User: The target is nitrogen regulatory protein PII from Saprospira.

Target sequence: MNIVKSVKIEVILESIQVERFIEMLEEAGAHGYTLFGNISGKGQNGMLDHNCRAKIFANSYLFTICSEEVAQNILPQIALFLEDCSGSCFTSEVNHLKL

Starting antibody Fv, numbered sequentially along each chain: VH: QVQLQQSGAELVKPGASVKLSCKASGYTSTGRRSYWVKQRPGQGLEWIGEIYHGNGETNFNEKFKSKATLTVDKSSSTAYMQLSSLTSEDSAVYYCTRLSPSGYWGQGTLVTVSA VL: DIQMTQSPASLSVSVGETVTITCRASENINNYIAWYQQKQGKSPQLLVYAASVLADGVPSRFSGSGSGTQYSLKINSLQSEDFGSYYCQHYKTPNLTFGGGTKLEIK

The two are predicted to dock like this:
Amino acid sequence: MNIVKSVKIEVILESIQVERFIEMLEEAGAHGYTLFGNISGKGQNGMLDHNCRAKIFANSYLFTICSEEVAQNILPQIALFLEDCSGSCFTSEVNHLKL
Amino acid sequence: QVQLQQSGAELVKPGASVKLSCKASGYTSTGRRSYWVKQRPGQGLEWIGEIYHGNGETNFNEKFKSKATLTVDKSSSTAYMQLSSLTSEDSAVYYCTRLSPSGYWGQGTLVTVSA
Amino acid sequence: DIQMTQSPASLSVSVGETVTITCRASENINNYIAWYQQKQGKSPQLLVYAASVLADGVPSRFSGSGSGTQYSLKINSLQSEDFGSYYCQHYKTPNLTFGGGTKLEIK
């Protein structure tokens, strides 16, 4: 079994911004992502509930796993994208088990 | 289409204080931070500090920590910078800006400190 | 604090020439770099961010490149409206810093 060091990039952002964000990721060289819509949580701006009737105020969670080189291309773009909107980005080193 | 409108030019005496404003219009009320930049005549750009709109948290260039005070009024989408104990070294154009893919900058406010 | 060393300080060039401006960061800034143009008497305007991504509305004759500590802004086929000052700026850490600037003048 091969374990490959990779970067996990996690983003929480307003659901209305997801399409524009995914376009940016794909143009920057990301080849995949996993999206969870209508998430609930509590942050600096208060609680968000997945049972909210006004879905345009909901948040989504998205992650992608990529090489360190691809992450270096994407992260500086994410930094400026999230200056325009409410959101968070987290990175971690992960071991990707390639089967 | 964000617009950052800064307050008008200031002519002030040494030792006084001045409060500059930067009002955002358009869809920028969701913007994360405002940044302030100094430029003396014929000189380069110098970062002063930043303020997070959500909770008023600030971070400063150490050079300006005792010179500048940053505040924000979320209800009016206006950021403020107060400069205290003015000297001739404070004569400059002061910009507000948003660090964003669209690169919004205010038009600048000229501050002239003259006896 | 990360220092940005920009060169050259000034250039005298003709319309149609190709210009390269460089910035060296005192430590790895991982492509967290922006480039700005400032015309005489005007506010700075963003040209490039993330080392190589053009801001909206910027002509394709501008390009950014580099990695690690070494970065460049290139202007192909310089136009009369391109004269002015250029600044690099890192945004890797909270204490943002600008390069010293490059003044681009008509020869």

Expert: All the structures and binding outcomes here come from computation, and none from measurement.

User: Suppose light-chain Y32V were present, replacing a CDR-L1 tyrosine that lies against target Leu75, Pro76 and Ala79. Would this become a poorer binder?

Expert: Yes, a poorer one is predicted. Valine keeps only Pro76, probably because it is too short to cover this nonpolar helical patch. The starting design remains the parent.

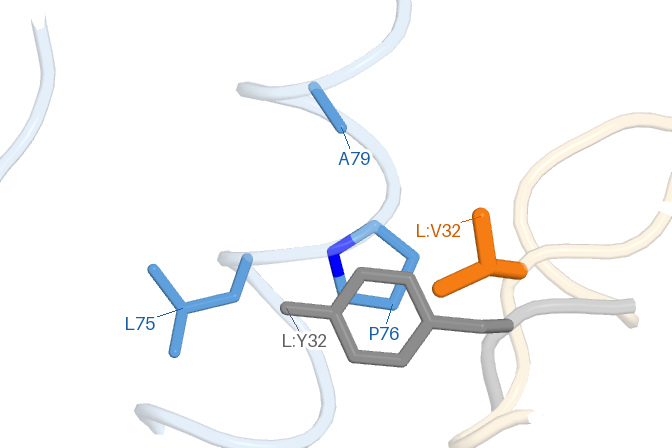
Light-chain Y32V beside target Leu75, Pro76 and Ala79, with the old side chain gray, the new one orange and target residues blue. Throughout, dashed lines are the polar contacts of just the one model drawn; the text follows the consensus of the predictions, so the two can differ.

User: Heavy-chain Pro101, in CDR-H3, rests on target Leu80 and Phe81. What's the binding outcome of P101K?

Expert: A large predicted reduction, so it is dropped. The variant has no reliable placement, perhaps because a charge is costly to bury against hydrophobic residues.

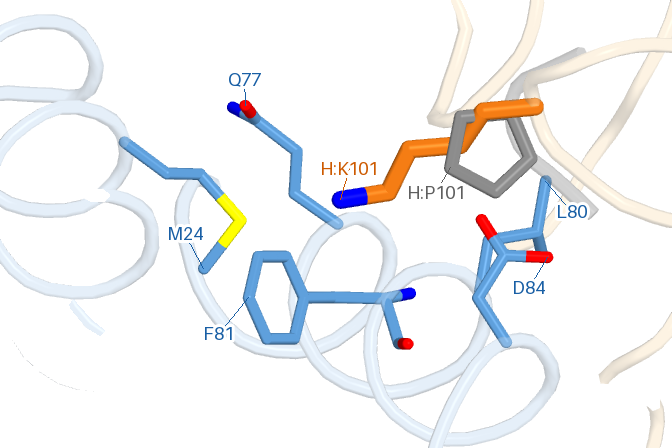
Heavy-chain P101K, overlaid on the parent's pose, near target Leu80 and Phe81.

User: Any binding benefit from heavy-chain P101M, at that same contact?

Expert: Yes, a predicted benefit, and this variant becomes the parent. Methionine also meets Leu80 and Phe81, and its flexible, uncharged side chain probably fits them more closely.

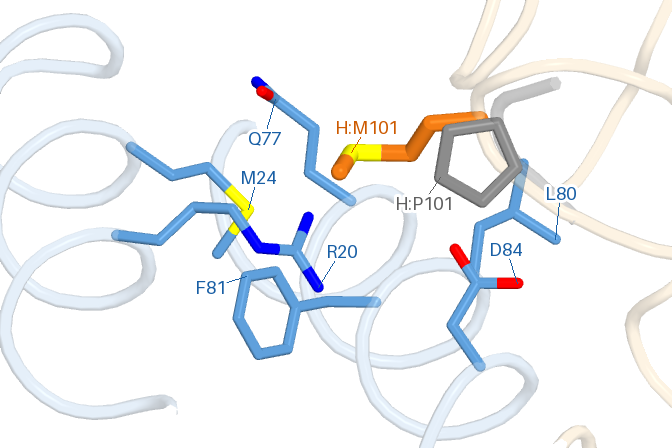
Heavy-chain P101M near target Met24, Leu80 and Phe81.

User: Heavy-chain Arg33, in CDR-H1, forms a salt bridge with target Glu83. Would R33Y make a poorer binder?

Expert: Yes, a much poorer one in the predictions, with an uncertain pose. Tyrosine can donate a hydrogen bond but cannot balance the glutamate's charge, which likely matters here.

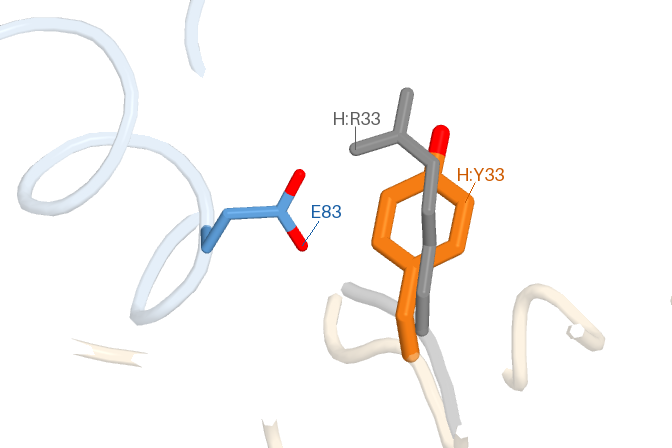
Heavy-chain R33Y, overlaid on the parent's pose, near target Glu83.

User: What's the outcome of heavy-chain R33V, replacing the same salt-bridging arginine?

Expert: A steep computed reduction, again without a dependable pose. Both an aromatic and a small side chain fall short, which points to the lost charge pairing. Arg33 stays.

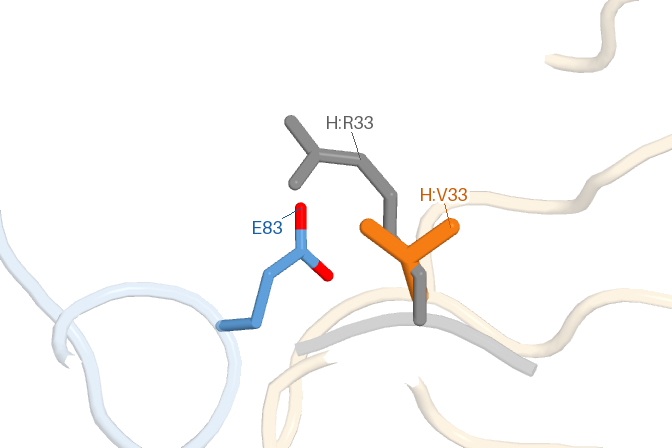
Heavy-chain R33V, overlaid on the parent's pose, near target Glu83.

User: Heavy-chain Gly31, in CDR-H1, only grazes target Glu83 and Asp84. Any benefit from G31A?

Expert: Yes, a modelled benefit, making this the new parent. Alanine has no lasting target contact, though heavy-chain Tyr35 now nestles against Glu83. The effect may be indirect, since alanine restricts the backbone and could steady the loop.

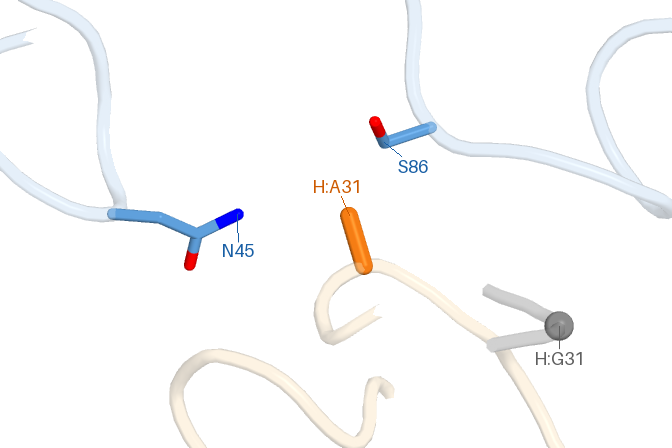
Heavy-chain G31A, with the old binder overlaid on the new pose, near target Asn45 and Ser86.

User: In this parent, heavy-chain Met101 touches target Met24, Leu80 and Phe81. Suppose M101P restored the proline. Would binding suffer?

Expert: Yes, it is expected to be poorer. Proline keeps Leu80 and Phe81 but loses Met24, suggesting that methionine's reach is useful. Met101 is retained.

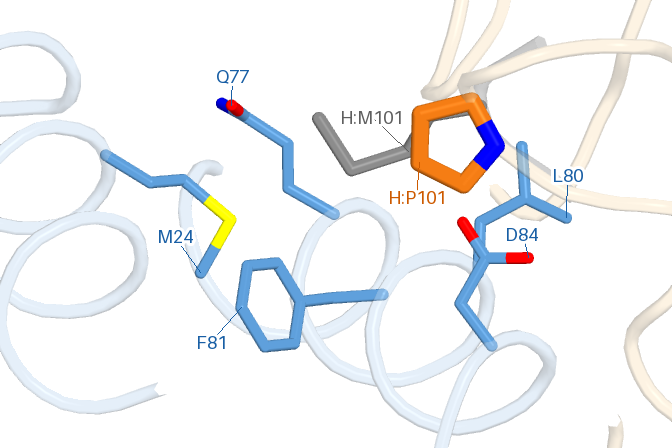
Heavy-chain M101P near target Met24, Leu80 and Phe81.

User: What's the outcome of light-chain Y32K, replacing the ring over target Leu75, Pro76 and Ala79?

Expert: A large predicted reduction, with no settled pose. Lysine has length, but presumably its charge and narrow shape suit this nonpolar patch badly.

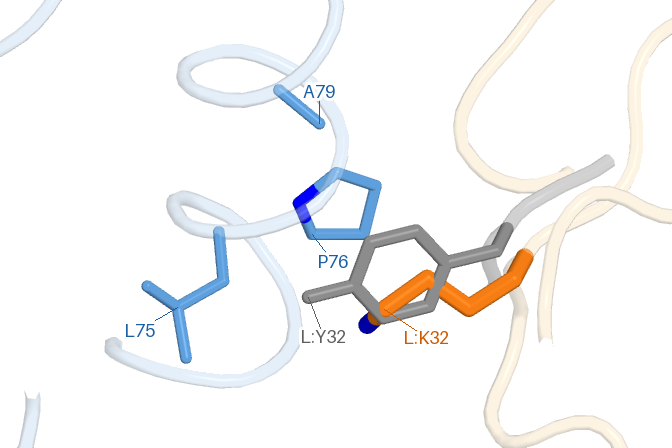
Light-chain Y32K, overlaid on the parent's pose, near target Leu75, Pro76 and Ala79.

User: Light-chain Tyr91, in CDR-L3, hydrogen-bonds to the backbone of target Pro76 and leans on Pro76 and Leu80. Any benefit from Y91T?

Expert: None. It's a major predicted liability, and the pose is uncertain. Threonine has a hydroxyl too, but is probably too short to make the bond or fill the ring's space.

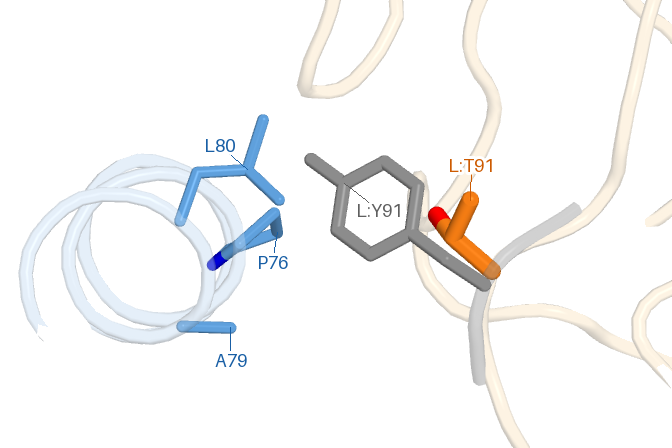
Light-chain Y91T, overlaid on the parent's pose, near target Pro76, Ala79 and Leu80.

User: Suppose light-chain Y32R replaced the tyrosine covering target Leu75, Pro76 and Ala79. Would this be a poorer binder?

Expert: Yes, far poorer as modelled, and it cannot be placed reliably. As with lysine, a positive charge seems unwelcome on this patch.

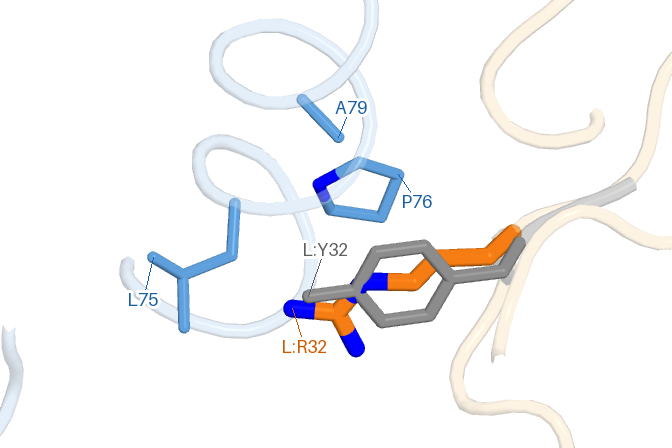
Light-chain Y32R, overlaid on the parent's pose, near target Leu75, Pro76 and Ala79.

User: What's the outcome of light-chain Y91S, replacing the tyrosine that engages target Pro76 and Leu80?

Expert: A large computed reduction. Serine makes no persistent target contact. Light-chain Asn31 gains a hydrogen bond to target Asn73, but light-chain Tyr32 loses Ala79, and heavy-chain Tyr35 loses its packing against Glu83. Tyr91 may therefore help seat the wider interface, and it stays.

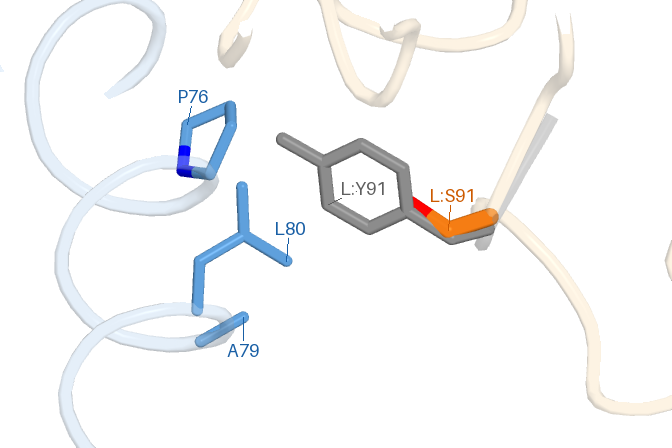
Light-chain Y91S near target Pro76, Ala79 and Leu80.

User: Heavy-chain Leu99, in CDR-H3, sits against target Leu80. Any benefit from L99Y?

Expert: None. It's predicted to be a serious liability, with no trustworthy pose. The larger ring may crowd a space that accommodates leucine.

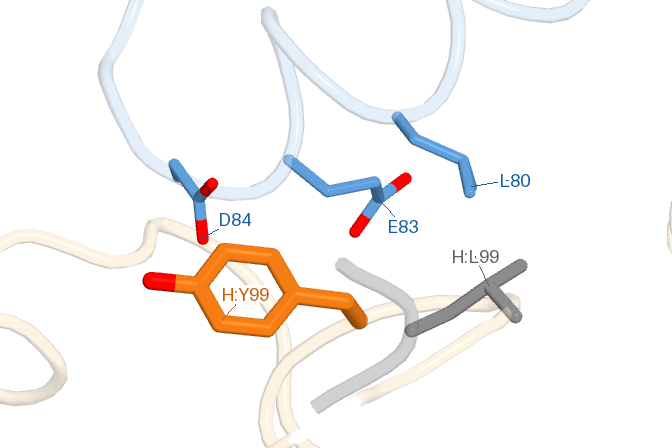
Heavy-chain L99Y, overlaid on the parent's pose, near target Leu80, Glu83 and Asp84.

User: Its neighbour, heavy-chain Ser100, just brushes target Leu80 and Asp84. Would S100D make a poorer binder?

Expert: Yes, a much poorer one is expected, and its placement is unresolved. Aspartate would bring negative charge near target Glu83 and Asp84, so repulsion is plausible. The parent keeps serine.

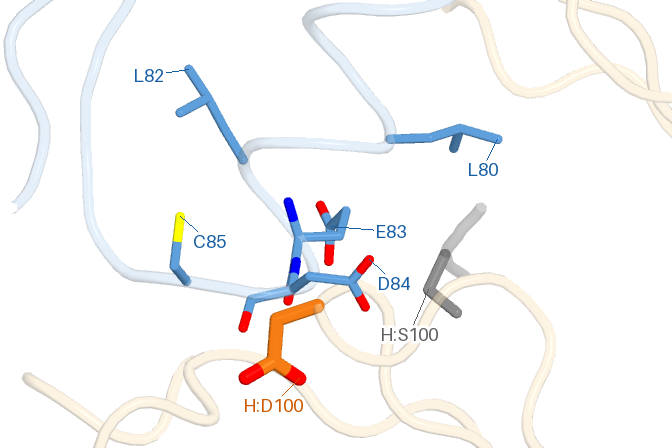
Heavy-chain S100D, overlaid on the parent's pose, near target Leu80, Glu83 and Asp84.

User: What's the outcome of heavy-chain L99I, replacing the leucine that meets target Leu80?

Expert: No meaningful predicted shift, so Leu99 stays. Isoleucine only skims Leu80 and Glu83, but heavy-chain Met101 gains a backbone-to-backbone hydrogen bond with Leu80, and heavy-chain Ser102 a hydrogen bond to Asp84. These may offset the looser packing.

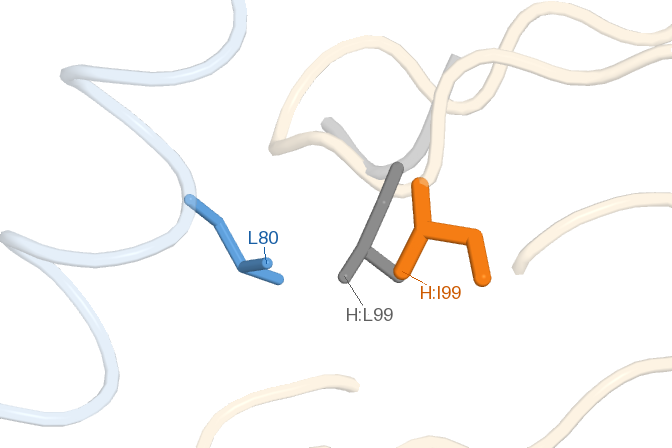
Heavy-chain L99I near target Leu80.

User: Any benefit from light-chain Y32F, at the tyrosine lying on target Leu75, Pro76 and Ala79?

Expert: Yes, a computed benefit, and this variant becomes the parent. Phenylalanine keeps the same contacts, so they don't explain the gain. Possibly the ring does the work, and shedding a hydroxyl with no hydrogen bond to the target suits the nonpolar surface.

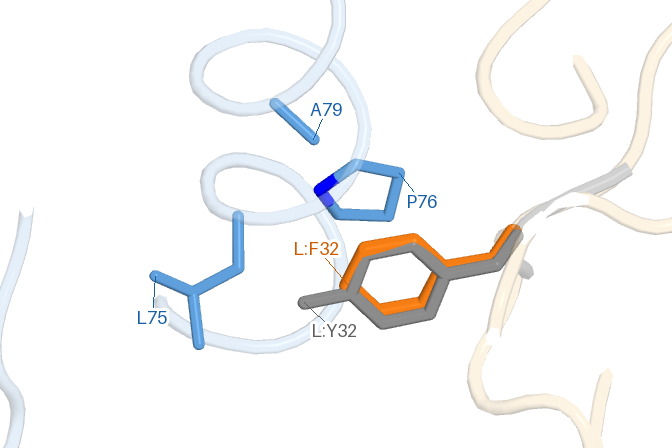
Light-chain Y32F near target Leu75, Pro76 and Ala79.

User: Light-chain Thr93, in CDR-L3, has no regular target contact. Suppose T93N were present. Would binding be poorer?

Expert: No, it is predicted to be about as good as before. Asparagine doesn't engage the target either, which likely explains the indifference. The parent is unchanged.

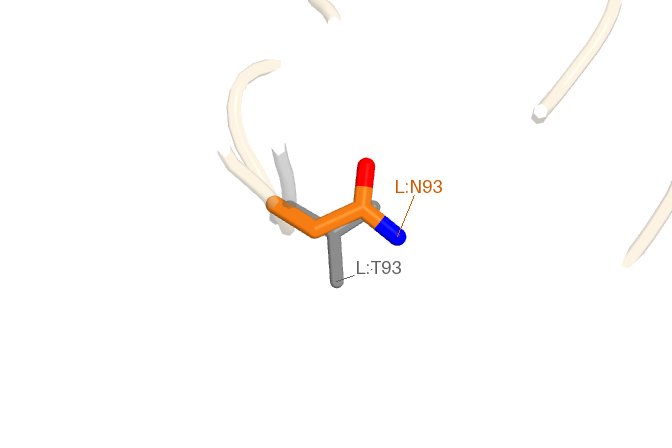
Light-chain T93N, with no target residue close enough to draw.

User: Heavy-chain Ser102, in CDR-H3, also lacks a stable target contact in the parent. What's the outcome of S102R?

Expert: No meaningful shift in modelled binding, so serine stays. Arginine finds no steady partner, and its extra charge apparently adds little without one.

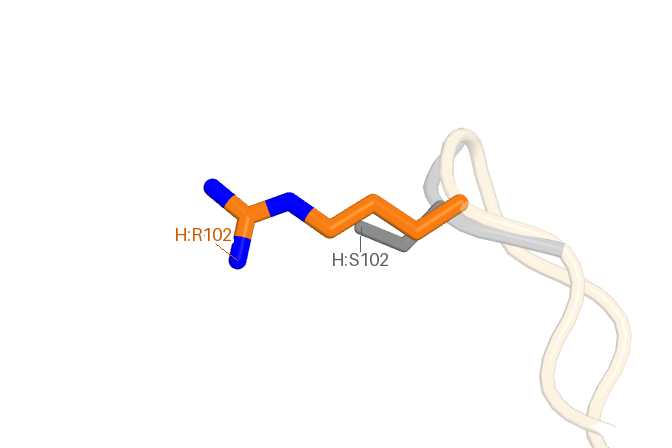
Heavy-chain S102R, with no target residue close enough to draw.

User: Which design comes out best?

Expert: The one carrying heavy-chain G31A and P101M with light-chain Y32F. It is predicted to bind far better than the starting design, with a confidently modelled interface.

Final sequence: VH: QVQLQQSGAELVKPGASVKLSCKASGYTSTARRSYWVKQRPGQGLEWIGEIYHGNGETNFNEKFKSKATLTVDKSSSTAYMQLSSLTSEDSAVYYCTRLSMSGYWGQGTLVTVSA VL: DIQMTQSPASLSVSVGETVTITCRASENINNFIAWYQQKQGKSPQLLVYAASVLADGVPSRFSGSGSGTQYSLKINSLQSEDFGSYYCQHYKTPNLTFGGGTKLEIK

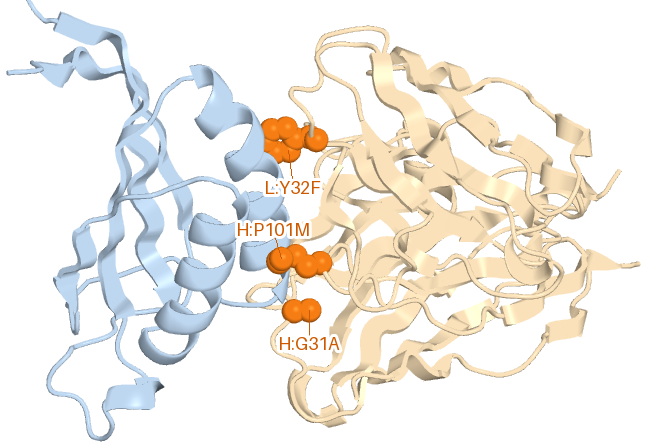
The final complex, with the target pale blue, the binder pale orange and the side chains that differ from the start as orange spheres.

User: What does this target want from a binder?

Expert: The predictions favor nonpolar cover for the target's helical surface. That means phenylalanine at light-chain 32 over Leu75, Pro76 and Ala79, and methionine at heavy-chain 101 against Met24, Leu80 and Phe81. Light-chain Tyr91 supplies both a ring against Pro76 and Leu80 and a hydrogen bond to the Pro76 backbone. Heavy-chain 99, beside Leu80, takes leucine or isoleucine.

At the acidic end, they favor heavy-chain Arg33 paired with target Glu83, and alanine over glycine at heavy-chain 31. Heavy-chain Thr30, Arg32 and Tyr35 add hydrogen bonds in this region, though no variant tests them.

They disfavor positive charge at light-chain 32 or heavy-chain 101, small side chains at light-chain 32 or 91, tyrosine at heavy-chain 99, aspartate at heavy-chain 100, and giving up the Arg33 salt bridge.